Client: A tyrosine set in a glycine-rich stretch marks this site on a bacterial Hpt domain-containing protein.

The target is: MSEEKIVVHIDIDLEDLIPGFLDNRQKDIRNLESALQENDFETLRSIGHNLKGVGGGYGFSGITEMGAEIEKGAKASDPESVSDNVKKLSHYLSSVEIIYDEV

The starting antibody Fv is: VH: QVQLVQSGAEVKKPGASVKVSCKASGYFFLLSIIHWVRQAPGQGLEWMGTISPANVETNYAQKFQGRVSMTRDTSTSTVYMELSSLRYEDTAVYYCARELPTELGGDEPFHLGALDYWGQGTLVTVSS VL: QSVLTQPASVSGSPGQSITISCTGTSSDVGYMDDVSWYQQHPGKAPKLMIYEASKRLSGVSSRFSGSKSGNTASLTISGLQAEDEADYYCFSPETVFISVFGGGTKLTVL

Computed backbone of the complex, before any changes:
Amino acid sequence: MSEEKIVVHIDIDLEDLIPGFLDNRQKDIRNLESALQENDFETLRSIGHNLKGVGGGYGFSGITEMGAEIEKGAKASDPESVSDNVKKLSHYLSSVEIIYDEV
Amino acid sequence: QVQLVQSGAEVKKPGASVKVSCKASGYFFLLSIIHWVRQAPGQGLEWMGTISPANVETNYAQKFQGRVSMTRDTSTSTVYMELSSLRYEDTAVYYCARELPTELGGDEPFHLGALDYWGQGTLVTVSS
Amino acid sequence: QSVLTQPASVSGSPGQSITISCTGTSSDVGYMDDVSWYQQHPGKAPKLMIYEASKRLSGVSSRFSGSKSGNTASLTISGLQAEDEADYYCFSPETVFISVFGGGTKLTVL
Repeated sequence: MSEEKIVVHIDIDLEDLIPGFLDNRQKDIRNLESALQENDFETLRSIGHNLKGVGGGYGFSGITEMGAEIEKGAKASDPESVSDNVKKLSHYLSSVEIIYDEV
Repeated sequence: QVQLVQSGAEVKKPGASVKVSCKASGYFFLLSIIHWVRQAPGQGLEWMGTISPANVETNYAQKFQGRVSMTRDTSTSTVYMELSSLRYEDTAVYYCARELPTELGGDEPFHLGALDYWGQGTLVTVSS
Repeated sequence: QSVLTQPASVSGSPGQSITISCTGTSSDVGYMDDVSWYQQHPGKAPKLMIYEASKRLSGVSSRFSGSKSGNTASLTISGLQAEDEADYYCFSPETVFISVFGGGTKLTVL
């Protein structure tokens, strides 16, 4: 198994917000997986849209990219594309290592 | 209450550089991406790029790659845009604008490209 | 580089409705979902009116509405008033990290 890490540099003043932010992304993964099982493309689109919007502001541009791909796949009713990107997002979240930088 | 206050007008010679500041107040500076947009006299709006204060990640329009640099100072809640190798056609009003953020501590998404507050603009004149 | 095409000018009389179009070249479904619209009076900074194609910013008159169809977004101003005379710009992501303005539309109220 790969031990690769995805290093994300975040301003230390955000440190108190990041654990909650990441916990919410794990909830998003569970909701995406449930919606995939039901072929609920509107729910997949909505979650993908929210991921696209929230990632960049917290300094996680990778989440924005995968959110955009999930939204795109959901709009196209393409469950394989959505499933692939949900797996990428899940792997990303499990692999991220946050480094808090000083001002 | 939200404000973006920019530095004053500049007159520069061709080949010089200019650094425009944009001081934010009234909101949590780190959670809002800042855009820079310019407008030459009698012309439309031209997007230059973004900076994320959270991690200092920048994205620049291809036209400005190699000439533009965006930075920030969290202690003063200020972003900077520096444009180098100035030309006569760089004469413009330069604006900073913020992306519409969520409330602090919320889990509502940021609205990609929704620029709800703008600075007053900084006129940069390139003249010999 | 992507281009957002707007008409150079539109005009209308007080009380009428007008529509300003913004057409992109993307083939992606929902490309125009993230379009925003800005009003700019002479000498002033732009003001956000509509975001995410159809959402009106709080405090913006309900006379302003946004819509999309295919690769075209539209701004509609009903009950046209003299103060609506301004330049209008659409703005859209070209990628999730790179954005572009339309060329702008001058609205004249006759």

Consultant: That is Tyr58. Every structure and binding effect here is a computed prediction, not a measurement. H: and L: mark the antibody's heavy and light chains, each numbered sequentially; target residues have no prefix.

Client: What about tyrosine in place of H:Phe28, which rests on Leu14 from CDR-H1?

Consultant: It ranks about the same, so the start remains the running best. Tyrosine keeps Leu14, reaches Leu17 and hydrogen-bonds to the Asp13 backbone, without evident benefit.

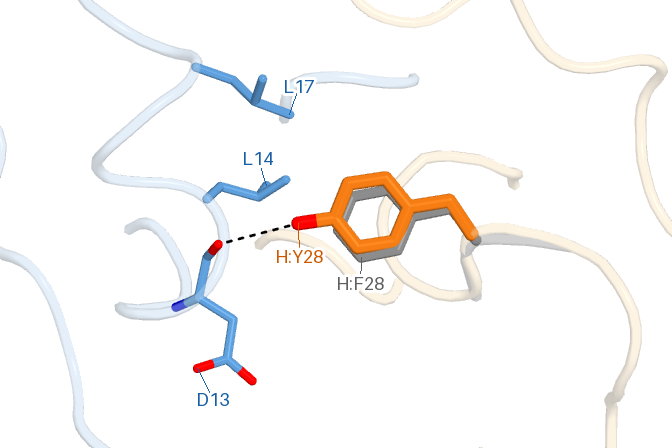
Tyrosine in place of H:Phe28 near Asp13, Leu14 and Leu17, with the old side chain gray, the new orange and the target blue. The close-ups each come from a single predicted structure, whose polar contacts are dashed; the text counts only contacts that most of the models share.

Client: And serine in place of H:Ala54 in CDR-H2, which pairs backbones with Asp11?

Consultant: The ranking holds level. Serine keeps that bond, touches Tyr58 and bonds to the Gly57 and Gly59 backbones, perhaps only repaying the cost of shedding water.

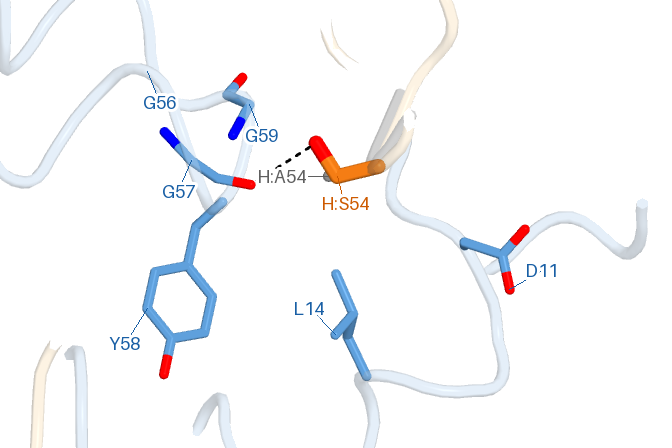
Serine in place of H:Ala54, near Asp11, Gly57, Tyr58 and Gly59.

Client: Take isoleucine in place of H:Leu104, aspartate in place of H:Leu112 and tyrosine in place of L:Phe97. The CDR-H3 leucines touch Leu17 and Lys52 respectively; the CDR-L3 ring covers Ser61, Thr64 and Glu65.

Consultant: Predicted binding is about unchanged. Both heavy-chain positions lose contact, while tyrosine hydrogen-bonds to Glu65 and H:Glu108 pairs with Arg25. Gains may offset losses.

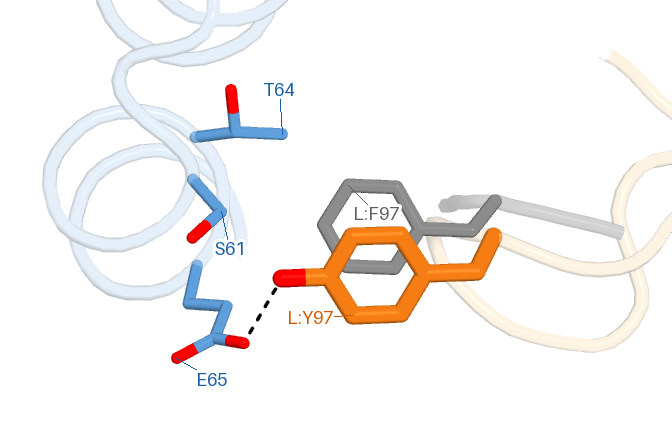
Tyrosine in place of L:Phe97, near Ser61, Thr64 and Glu65.

Client: Suppose tryptophan in place of H:Leu30, leucine in place of H:Glu57 and valine in place of H:Asp107. H:Leu30 touches Asp11, Asp13 and Leu14, H:Glu57 hydrogen-bonds to Ser61, and H:Asp107 grazes Asn24 and Arg25.

Consultant: This mutant ranks alongside the start. In a shifted pose, tryptophan covers Asp11 and Leu14, leucine meets Gly59 and valine finds no lasting partner. The Ser61 bond seems replaceable.

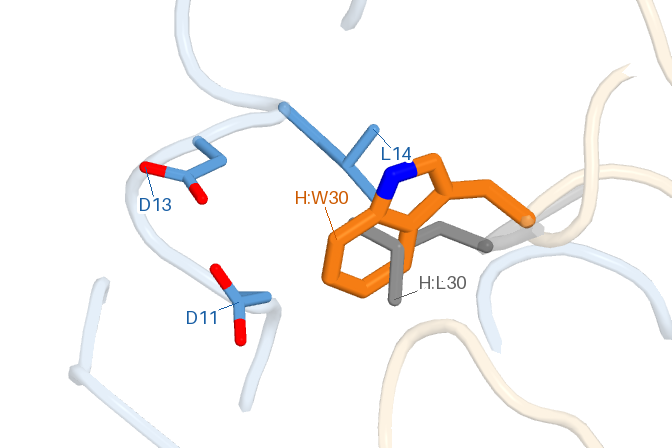
Tryptophan in place of H:Leu30, near Asp11, Asp13 and Leu14.

Client: From those same starting contacts, what about alanine in place of H:Leu30, phenylalanine in place of H:Asp107 and tyrosine in place of L:Phe97?

Consultant: That ranks worse. Alanine retains only Leu14, tyrosine only Glu65, and phenylalanine reaches Leu17 and Tyr58. The pose moves and CDR-H2 loses its bonds to Gly59 and Ser61, a plausible cost, though no single mutation can be blamed.

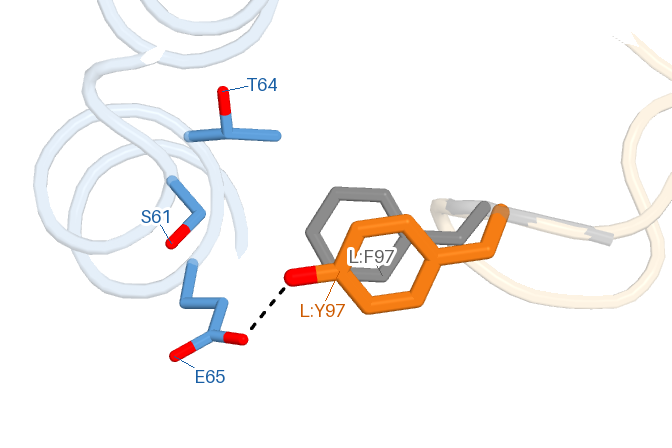
Tyrosine in place of L:Phe97, beside Ser61, Thr64 and Glu65.

Client: In CDR-L1, how does aspartate fare in place of L:Val29, which leans on Lys75?

Consultant: It makes little difference to the ranking. Aspartate forms no lasting contact despite nearby lysines, so the valine's packing looks dispensable.

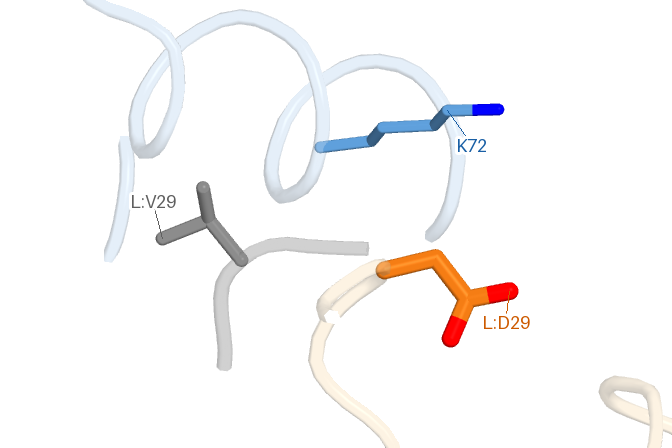
Aspartate in place of L:Val29 near Lys72, with the old binder overlaid on the new pose.

Client: And proline in place of L:Val96, which sits against Lys52, Thr64 and Ala68?

Consultant: Again, about level. Proline only brushes Thr64 and Ala68, suggesting that close packing here adds little.

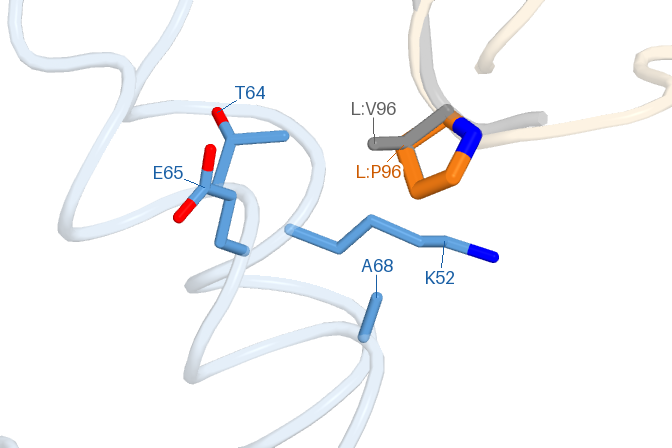
Proline in place of L:Val96, near Lys52, Thr64 and Ala68.

Client: What of isoleucine in place of H:Leu31, which touches Leu14 and Tyr58?

Consultant: Predicted binding scarcely moves, and the start is still the running best. Isoleucine gives up Leu14 but keeps Tyr58, which may suffice.

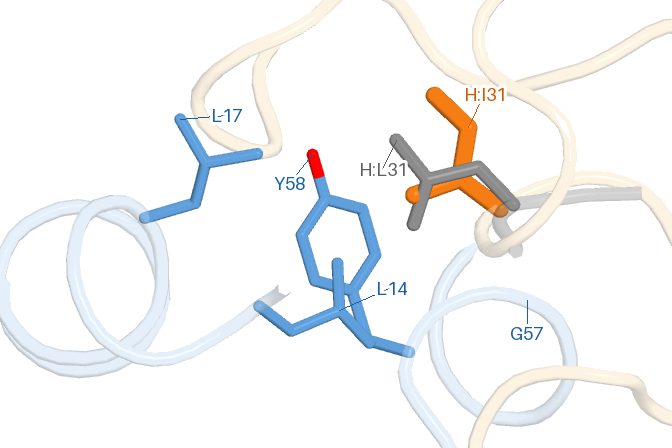
Isoleucine in place of H:Leu31, near Leu14 and Tyr58.

Client: How about histidine in place of H:Gly113, a CDR-H3 residue with no stable target contact?

Consultant: It ranks better and becomes the running best. Histidine has no stable contact either, so contacts don't explain the gain. Replacing flexible glycine might steady the loop.

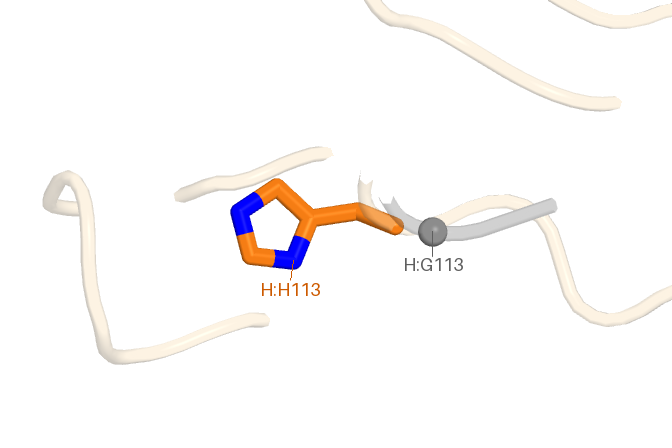
Histidine in place of H:Gly113, with no target residue close enough to draw.

Client: Now take isoleucine in place of both H:Leu30 and H:Val56, with leucine in place of L:Val96. Here H:Leu30 touches Asp11 and Leu14, H:Val56 grazes Val103, and L:Val96 meets Lys52 and Ala68.

Consultant: The combination is predicted to bind worse. H:Ile30 keeps both partners, H:Ile56 has none, and L:Leu96 adds Thr64 and Glu65. Broader contact need not mean better fit, and the cause is unclear.

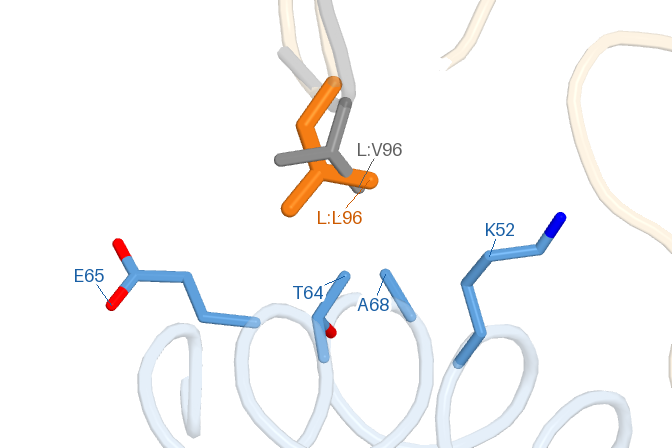
Leucine in place of L:Val96, near Lys52, Thr64, Glu65 and Ala68.

Client: And leucine in place of H:Pro109, which has no regular partner on the target?

Consultant: Predicted to bind better, this mutant becomes the running best. The leucine's backbone hydrogen-bonds to Tyr58, and H:Ile33 gains contact with Gly57. Proline lacks an amide hydrogen and restricts the backbone, so removing it may be what permits the bond.

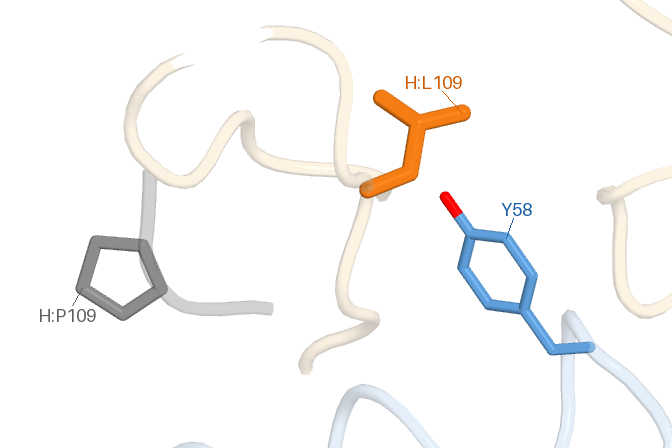
Leucine in place of H:Pro109 near Tyr58, with the old binder overlaid on the new pose.

Client: Consider serine in place of H:Glu57, asparagine in place of H:Asp107 and lysine in place of L:Asp33. The originals respectively bond to Ser61, skim Tyr58 and form a salt bridge with Lys75.

Consultant: That ranks far worse. All those contacts go, and the new lysine lies near the likewise positive Arg45. Charge reversal is the likeliest cause, though it isn't isolated.

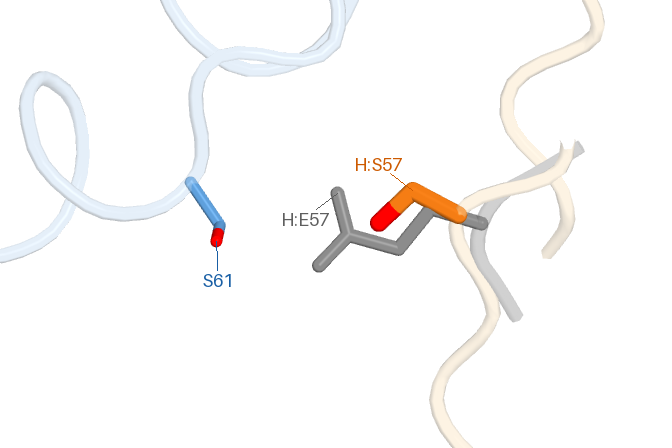
Serine in place of H:Glu57, near Ser61.

Client: What about alanine in place of H:Ser52, asparagine in place of H:Pro101 and valine in place of H:Leu112? The serine now just reaches Gly56, the proline has no stable contact, and the leucine grazes His49.

Consultant: Together they rank better, and all three join the running best. Alanine still skims Gly56, while the other two have no lasting partner. H:Phe110 gains His49 and Asn50, although H:Ile33 leaves Gly56 and contacts with Val103 disappear. CDR-H3 may settle more favorably, but the credit belongs to the set.

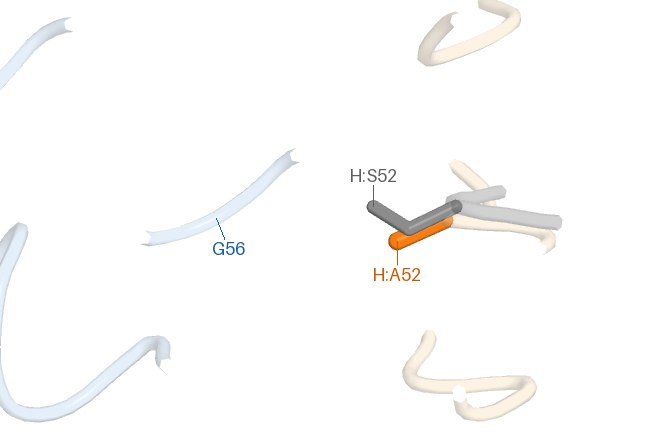
Alanine in place of H:Ser52, near Gly56.

Client: And threonine in place of L:Asp34, which pairs with Lys52 but sits near the negative Glu71?

Consultant: It is predicted to bind worse. Threonine hardly reaches Lys52, and CDR-L1 loses salt bridges to Lys72 and Lys75 despite new contacts from L:Tyr31 and L:Met32. The aspartate's attraction apparently outweighs its repulsion.

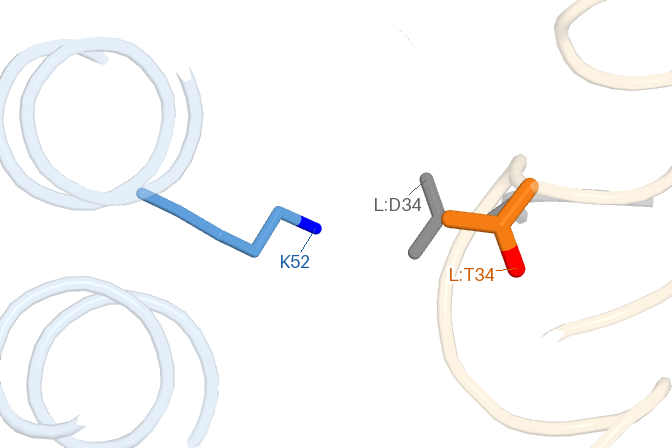
Threonine in place of L:Asp34, near Lys52.

Client: Suppose aspartate in place of H:Ile33, valine in place of H:Ala52 and phenylalanine in place of H:Leu104. These currently rest on Gly57, skim Gly56 and touch Asn50, respectively.

Consultant: This mutant ranks far worse. Aspartate and valine only brush the glycines, phenylalanine adds Val54, and CDR-L1 loses contacts at Lys72 and Lys75. Putting a charge against glycines, which offer no countercharge, may be costly, but the other mutations could contribute.

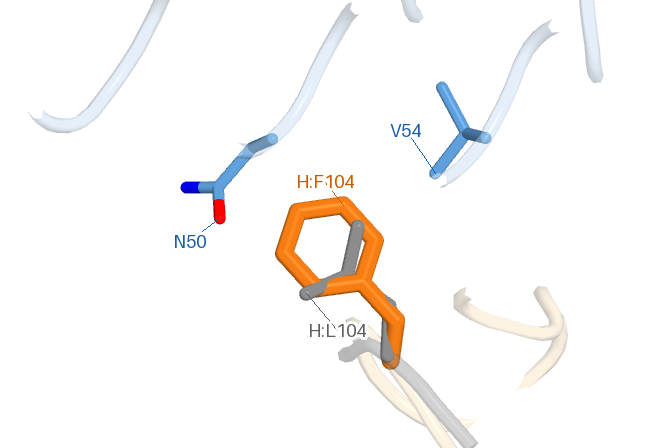
Phenylalanine in place of H:Leu104, near Asn50 and Val54.

Client: How does valine do in place of L:Phe97, which lies across Ser61, Thr64 and Glu65?

Consultant: It ranks worse. Valine loses that patch, and other light-chain contacts with Lys52, Lys72 and Lys75 go too. The broad ring probably helps seat the chain.

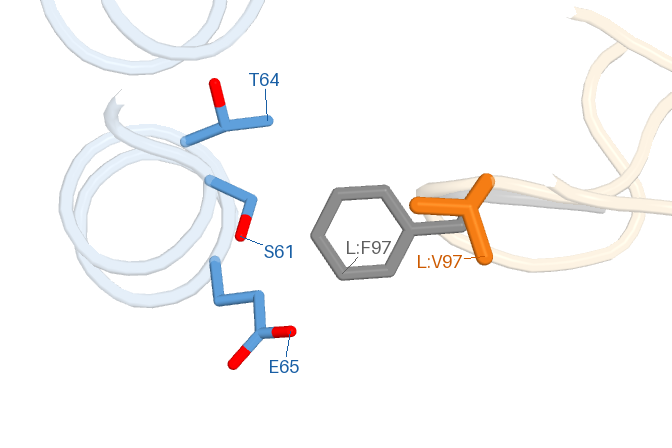
Valine in place of L:Phe97, near Ser61, Thr64 and Glu65.

Client: Which design leads overall?

Consultant: The one carrying H:Ala52, H:Asn101, H:Leu109, H:Val112 and H:His113. It ranks far better than the start, with a confidently modelled interface.

Its sequence is: VH: QVQLVQSGAEVKKPGASVKVSCKASGYFFLLSIIHWVRQAPGQGLEWMGTIAPANVETNYAQKFQGRVSMTRDTSTSTVYMELSSLRYEDTAVYYCARELNTELGGDELFHVHALDYWGQGTLVTVSS VL: QSVLTQPASVSGSPGQSITISCTGTSSDVGYMDDVSWYQQHPGKAPKLMIYEASKRLSGVSSRFSGSKSGNTASLTISGLQAEDEADYYCFSPETVFISVFGGGTKLTVL

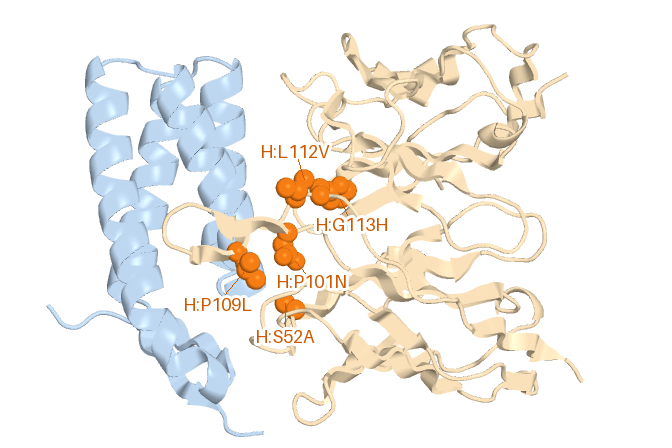
The whole final complex, with the target pale blue, the binder pale orange and side chains that differ from the start as orange spheres.

Client: So what does this target want from a binder?

Consultant: The predictions favor acidic CDR-L1 residues facing its lysines: L:Asp34 at Lys52, probably also L:Asp33 at Lys75 and L:Asp28 at Lys72. They favor a broad ring at L:Phe97 and a CDR-H3 backbone able to bond with Tyr58, as at H:Leu109. Residues without direct contact, such as H:His113, matter too.

The modelled interface also rests on hydrophobic H:Phe28, H:Leu30 and H:Leu31 around Leu14, and H:Ile33 against Gly57. H:Phe110 covers His49, Asn50, Gly53 and Val54, while H:Arg72 and H:Glu108 pair with Asp11 and Arg25, though no mutation tests those three.

The predictions argue against shrinking L:Phe97 to valine or neutralizing L:Asp34 and, less certainly, against a positive charge replacing L:Asp33 or an acid replacing H:Ile33. Extra hydrogen bonds alone do not ensure better predicted binding.